Researcher: The target is a lipoate--protein ligase from a Candidatus Diapherotrites archaeon: MYKIPQGKLVKIELDFDPKGKLIEAVKVTGDFFIYPEDSIRMIENRFMGLPLDKKFMAESLSGFLAENEIQVFGFSPEDLAHAILMAAGMEK

The starting binder is a nanobody, numbered sequentially along its chain: QVQLQESGGGLVQAGGSLRLSCAASGNIFSSGQMGWYRQAPGKEREFVAAILSSGLAAYADSVKGRFTISRDNAKNTVYLQMNSLKPEDTAVYYCASGQGRYWGQGTQVTVSS

Backbone model:
Amino acid sequence: MYKIPQGKLVKIELDFDPKGKLIEAVKVTGDFFIYPEDSIRMIENRFMGLPLDKKFMAESLSGFLAENEIQVFGFSPEDLAHAILMAAGMEK
Amino acid sequence: QVQLQESGGGLVQAGGSLRLSCAASGNIFSSGQMGWYRQAPGKEREFVAAILSSGLAAYADSVKGRFTISRDNAKNTVYLQMNSLKPEDTAVYYCASGQGRYWGQGTQVTVSS
């Protein structure tokens, strides 16, 4: 579980390849609103195969949200990328 | 139909350099991330580098500072410049798109000491 810098809590369950540092699966739960309602699964799927790199993940998610008209309240793409790196033990 | 074609592999001495190229189908090249992966005999596939359509790149720690990924959108081509090569870099190098869903056939890189 991770508290983002702006006060919201997200819980990250992460599978990743420790040698390649690629995301294999992620599940995101916590204090956020997302529209359309079931879009969190689309976001989780978008992270599969991404490298564990903060800017790369954040920019990838930002583009994906815009392309699919997904709205998220409670965290930014940068917040989620940071939380994923914390789950991987790569950032505090 | 997605097609990825790697080239530029070969035998090189430690400390040397190689540049790999990957020609990709236009649609998948312009809309997705492109990446390089490698697999040595008897080992699991390993991420090397990835680049977004914006040009933003990410690298595995083992190659940071030595390898550079780049893209030429006009040629639908991704490059991997490999400098300061080490014997540990010996592997088949694969170009991939779709976050690893589409792969080329691979090109062998062998680094001798």

Where do they meet?

Modeller: The site spans the target's helical R46, K55, F56 and E59, loop residues M48 to P51, and a strand carrying K21 and L22. The binder's CDR2 lies over F56, CDR3 reaches R46, and the framework meets the strand. Every structure and binding effect here is computed, and none is measured. Each mutant is compared with its parent, the best design so far.

Researcher: Binder A57, in CDR2, only grazes target F56. Would A57->Y be a step backward?

Modeller: Yes, predicted binding worsens sharply, and the mutant has no reliable placement. So faint a contact explains little, though tyrosine's bulk may disturb the loop.

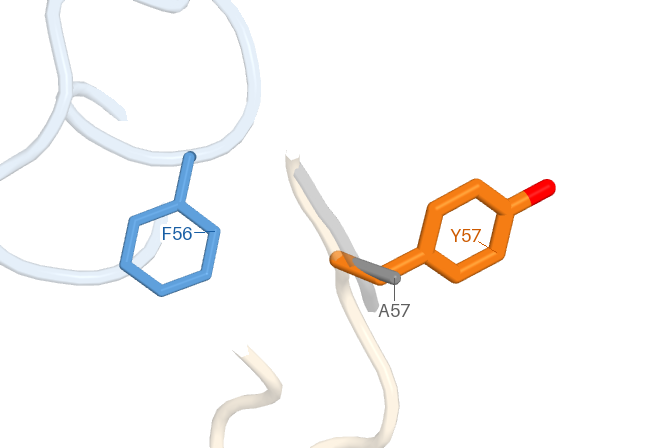
A57->Y laid onto the parent's pose near target F56, with the old side chain gray, the new one orange and the target blue. The close-ups each come from a single predicted structure, whose polar contacts are dashed; the text follows the consensus of the predictions, so the two can differ.

Researcher: Binder L56, also in CDR2, rests against target K55 and E59. What happens to affinity with L56->F?

Modeller: Predicted affinity falls steeply, and no dependable complex emerges. Lysine and glutamate have greasy stems that leucine can nestle against, and a rigid ring probably fits them poorly.

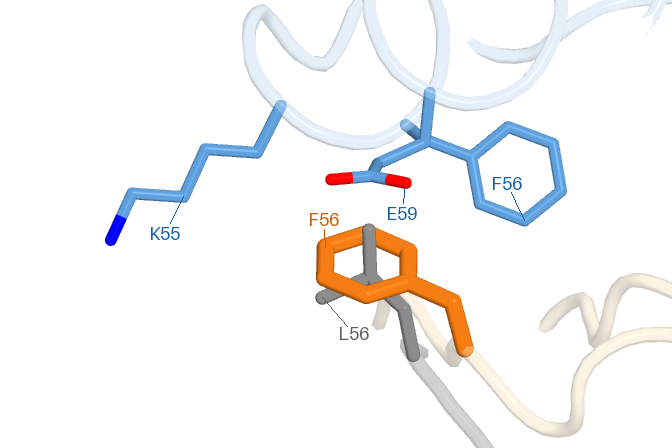
L56->F beside target K55, F56 and E59.

Researcher: Binder S54 hydrogen-bonds to target E59, and A58 touches target P51, D53 and F56. In CDR3, Q99 bonds to target R46 and the backbone of R46 and M48. What consequence do S54->V, A58->L and Q99->M have together?

Modeller: Modelled binding becomes much weaker, with the docking uncertain. Losing polar side chains or crowding alanine's space could be responsible, but the effects can't be separated.

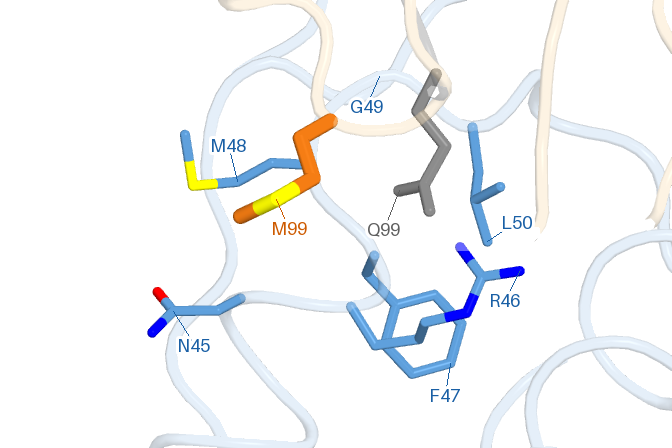
Q99->M beside target N45 through L50.

Researcher: In CDR2, I51 brushes target F56, L52 lies against F56 and E59, and L56 against K55 and E59. Should I51->T with L52->T and L56->F be avoided?

Modeller: Yes, expected binding drops heavily, leaving no credible pose. L56->F is damaging alone, so this says little about the threonines.

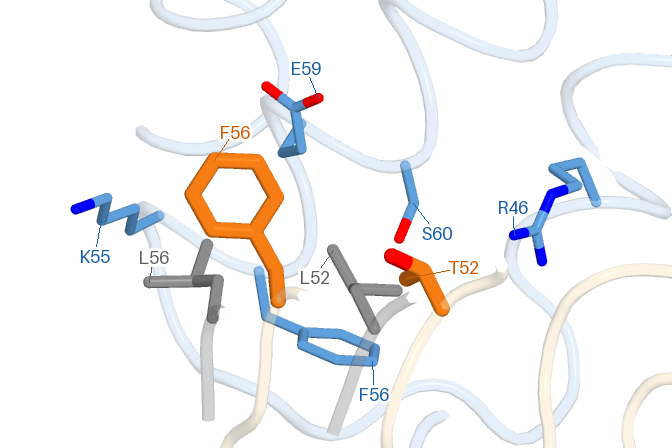
L56->F and L52->T with target R46, K55, F56, E59 and S60.

Researcher: Take binder L56 again, against target K55 and E59. Claim: the L56->H mutant and the parent bind about equally. True or false?

Modeller: False; it is predicted to bind far worse and finds no settled position. Histidine is smaller and more polar than phenylalanine, yet also fares badly, suggesting that flat rings suit this spot poorly.

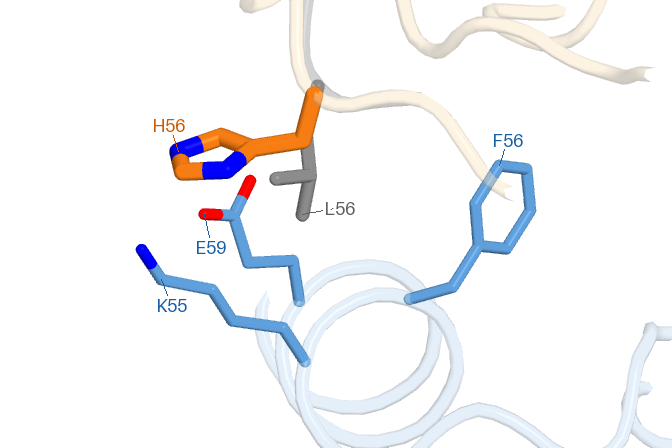
L56->H beside target K55, F56 and E59.

Researcher: Binder G100, in CDR3, has no lasting contact with the target. Is G100->R a downgrade?

Modeller: No, a predicted upgrade, and it becomes the parent. Arginine reaches target G49, while binder S31 gains hydrogen bonds to target R46 and E67. Binder F47 leaves target G20, and Q99 gives up a bond to R46. The benefit may come from both the longer reach and this resettling.

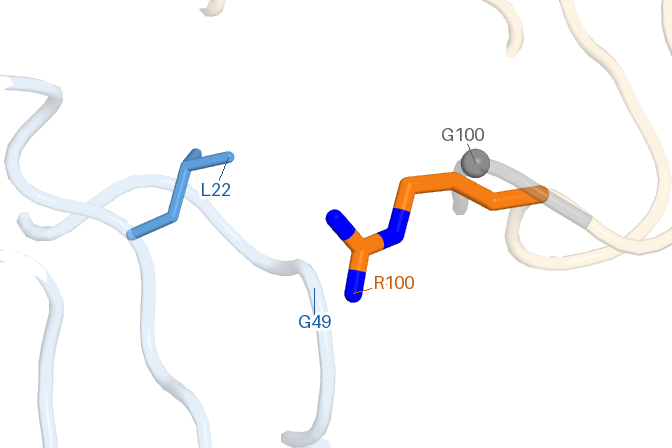
G100->R near target L22 and G49.

Researcher: In this parent, binder L52 sits against target F56, E59 and S60. Would L52->F be a step backward?

Modeller: Yes, computed binding worsens greatly, with no trustworthy pose. Phenylalanine keeps the greasy character, so size or shape is the likely problem against this helix.

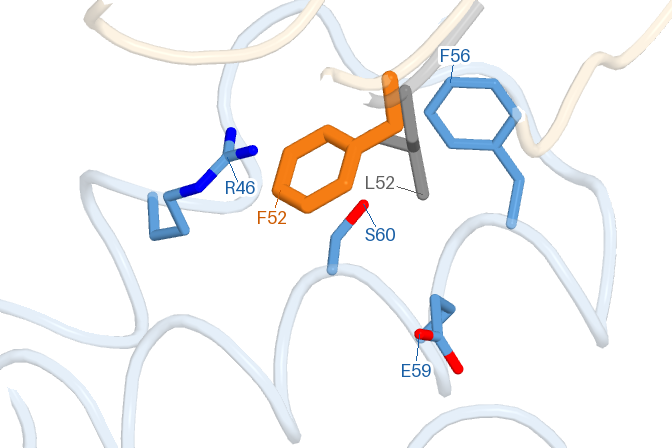
L52->F among target R46, F56, E59 and S60.

Researcher: What happens to affinity if binder L56, lying on target K55 and E59, becomes polar through L56->N?

Modeller: Predicted affinity plunges, and the placement is unresolved. Asparagine is close to leucine in size, so together with the ring substitutions this points to a need for aliphatic packing.

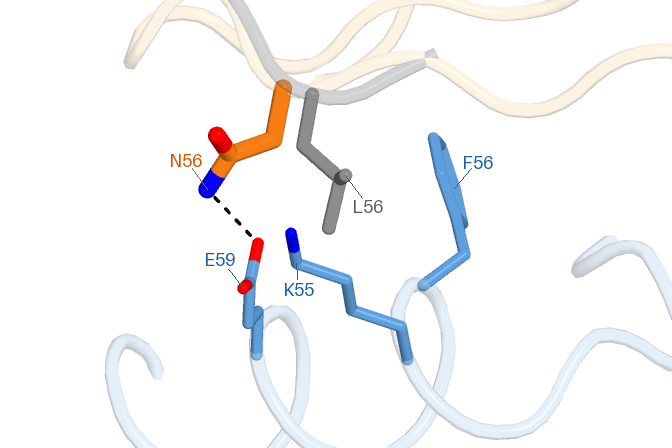
L56->N beside target K55, F56 and E59.

Researcher: Binder I51 makes only glancing contact with target F56. What consequence does I51->R have?

Modeller: Binding is modelled as much weaker, without a convincing complex. The contacts don't explain it. This isoleucine usually faces a nanobody's core, where a charge could unsettle CDR2.

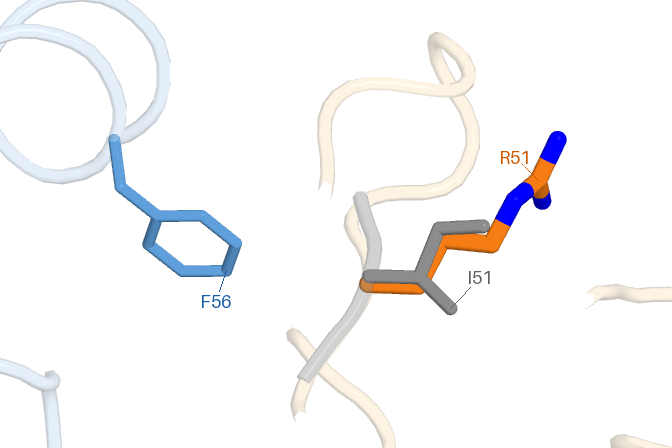
I51->R near target F56.

Researcher: Should L52->E be avoided, given that the binder's leucine touches target F56, E59 and S60?

Modeller: Yes, predicted binding drops severely, and no pose is dependable. Glutamate would put a charge against F56 and close to the negative E59, both probably unfavorable.

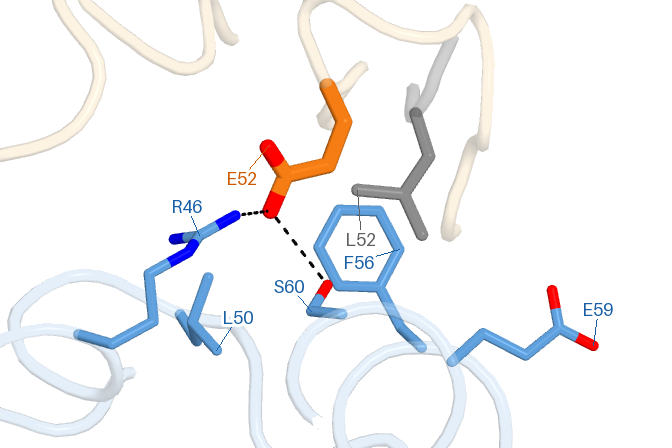
L52->E among target R46, L50, F56, E59 and S60.

Researcher: Binder A50, at the start of CDR2, touches target F56. Claim: A50->Q binds about as well as the parent. True or false?

Modeller: False; it is predicted to bind better, and becomes the parent. Glutamine keeps the F56 contact and hydrogen-bonds to the backbone of target G49. Binder Q33 gains a bond to target R46, although S31 loses its bonds to R46 and E67. Glutamine seems long enough to reach an available backbone group while its stem still packs.

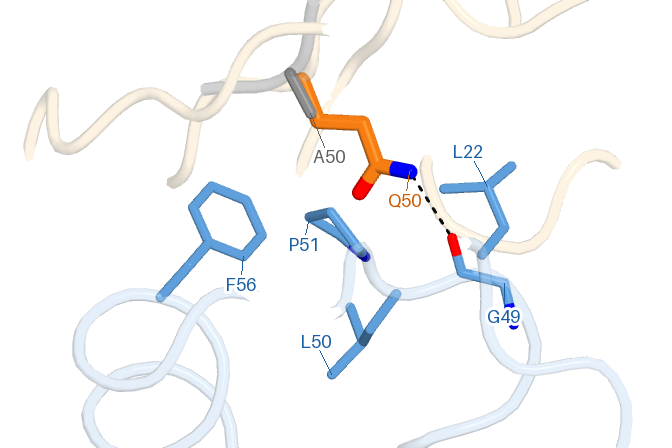
A50->Q with target L22, G49, L50, P51 and F56.

Researcher: In CDR1, F29 has no stable target contact and Q33 bonds to target R46. Binder L56 now touches target K55, F56 and E59. Is F29->I with Q33->P and L56->V a downgrade?

Modeller: No, a computed upgrade, and all three carry forward. I29 just grazes target E67, P33 packs against target L50 and F56, and V56 keeps leucine's partners. Binder S31 regains bonds to R46 and E67, and S54 presses against E59. Proline may stiffen CDR1 while covering a greasy patch, and valine fits the aliphatic pattern, but no single substitution can take the credit.

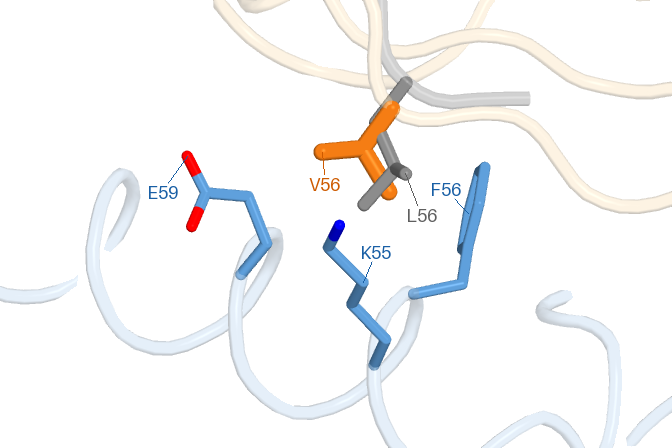
L56->V beside target K55, F56 and E59.

Researcher: Binder Q99 now lies along target R46 and bonds to the backbone of N45, R46 and M48. Would Q99->F be a step backward?

Modeller: Yes, predicted binding worsens. Phenylalanine still lies against R46, but the backbone bonds disappear. Packing alone apparently can't replace the amide's hydrogen bonds.

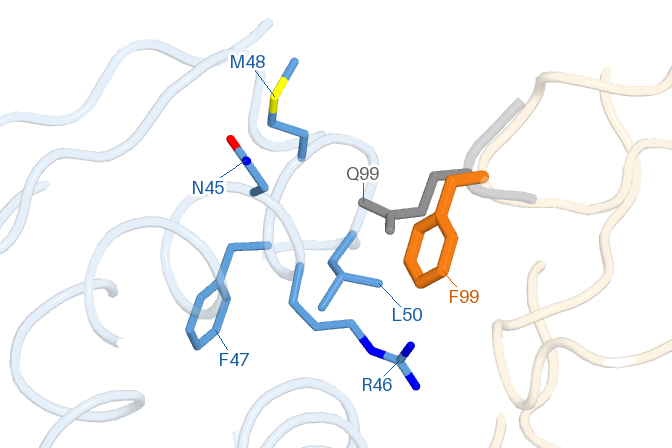
Q99->F beside target N45, R46, F47, M48 and L50.

Researcher: Binder S31, in CDR1, hydrogen-bonds to target R46 and E67, with its backbone also engaging R46. What happens to affinity with S31->E?

Modeller: Expected affinity falls a long way. Glutamate holds no steady contact, binder S54 stops packing against E59, and Q99 loses its bond to target M48. Although R46 might seem a good partner, the extra length and repulsion from E67 probably outweigh that attraction.

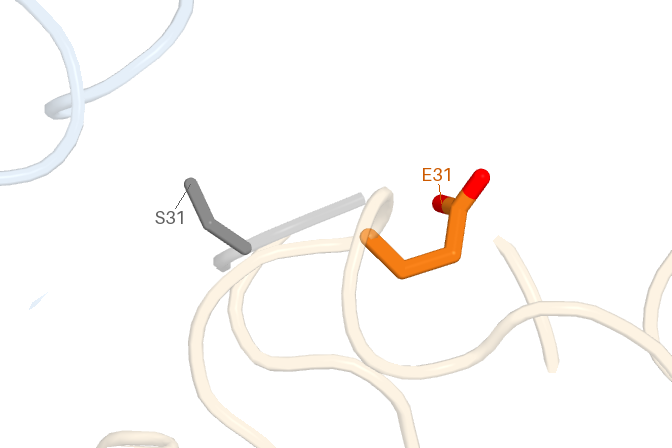
S31->E with the parent laid onto the mutant's pose, where no target residue is close enough to be drawn.

Researcher: Binder L52 still contacts target F56, E59 and S60. What consequence does L52->F have in the current parent?

Modeller: Predicted binding again becomes far weaker, with no secure docking. The nearby substitutions don't seem to have made room for a ring.

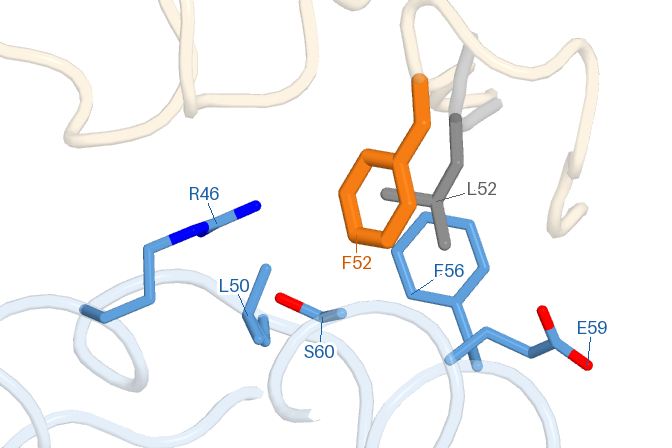
L52->F among target R46, L50, F56, E59 and S60.

Researcher: Binder G32, in CDR1, lightly touches target R46. Should G32->R be avoided?

Modeller: Yes, modelled binding drops. The new arginine sits close to R46, and the positive charges likely repel.

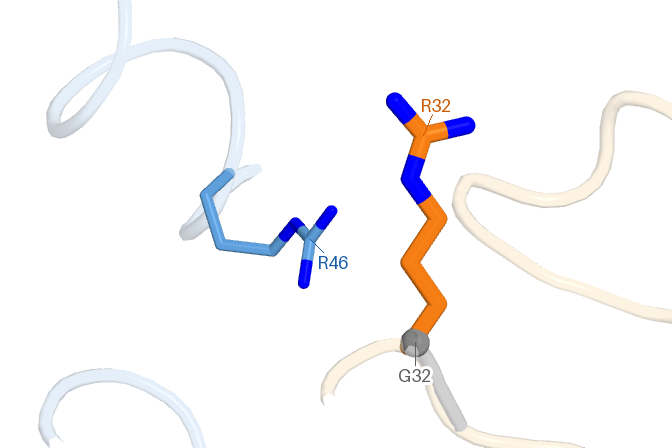
G32->R beside target R46.

Researcher: Binder P33 covers target L50 and F56, V56 meets K55, F56 and E59, and R100 now forms a salt bridge with target E24. Claim: P33->S with V56->K and R100->K leaves binding about equal. True or false?

Modeller: False; predicted binding is far worse, and the pose is in doubt. Serine offers less greasy surface, lysine at 56 brings a charge near target K55, and lysine at 100 may pair less well with E24. Any could contribute.

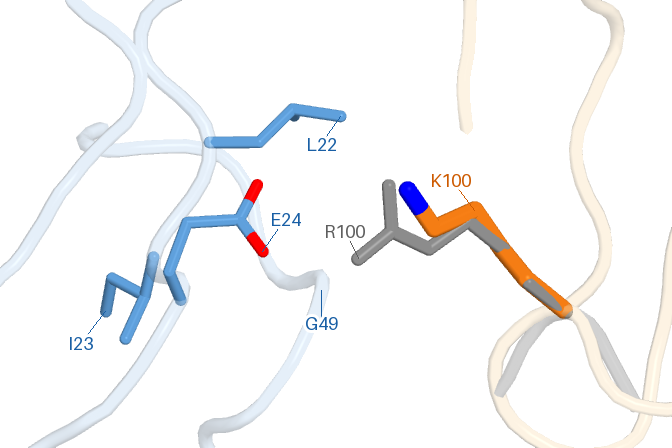
R100->K laid onto the parent's pose, near target L22, I23, E24 and G49.

Researcher: Binder P33 rests on target L50 and F56, I51 skims F56, and L52 meets F56, E59 and S60. Is P33->V with I51->Y and L52->Y a downgrade?

Modeller: Yes, a large predicted downgrade, with no reliable arrangement. Tyrosine at 52 may share phenylalanine's difficulty, though this mutant can't isolate it.

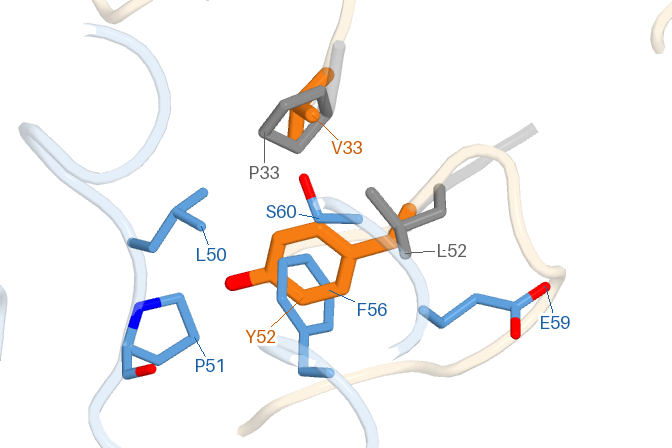
L52->Y and P33->V laid onto the parent's pose, with target L50, P51, F56, E59 and S60.

Researcher: Which design comes out best overall?

Modeller: The one carrying G100->R, A50->Q, F29->I, Q33->P and L56->V. It has a confidently modelled interface and is predicted to bind far better than the starting nanobody: QVQLQESGGGLVQAGGSLRLSCAASGNIISSGPMGWYRQAPGKEREFVAQILSSGVAAYADSVKGRFTISRDNAKNTVYLQMNSLKPEDTAVYYCASGQRRYWGQGTQVTVSS

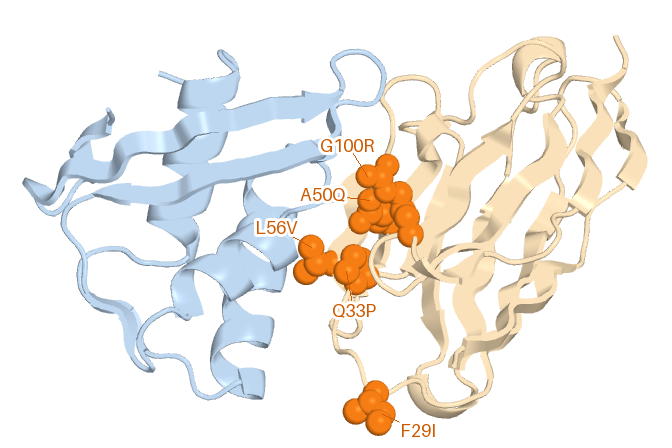
The final complex, with the target pale blue, the binder pale orange and side chains that differ from the start as orange spheres.

Researcher: What does this target want from a binder?

Modeller: The predictions favor close, mostly compact side chains around target F56: binder P33, L52, V56 and A58, with leucine at 52 and a branched aliphatic residue at 56. They also favor neutral hydrogen-bonding groups, with Q50 and Q99 reaching the target's backbone and S31 bridging target R46 and E67. Binder S54 bonds to target E59, F47 covers L22 and P51, and D61 and R100 pair with K21 and E24. Of these, S54, A58, F47, D61 and P33 are never varied alone, so their preferences are less certain.

The predictions argue against rings at binder 52, 56, 57 and 99, polar replacements such as glutamate at 52 or asparagine at 56, and arginine at 51. Charges need a check of their neighbors too: glutamate at 31, by target E67, and arginine at 32, by target R46, are both expected to weaken binding.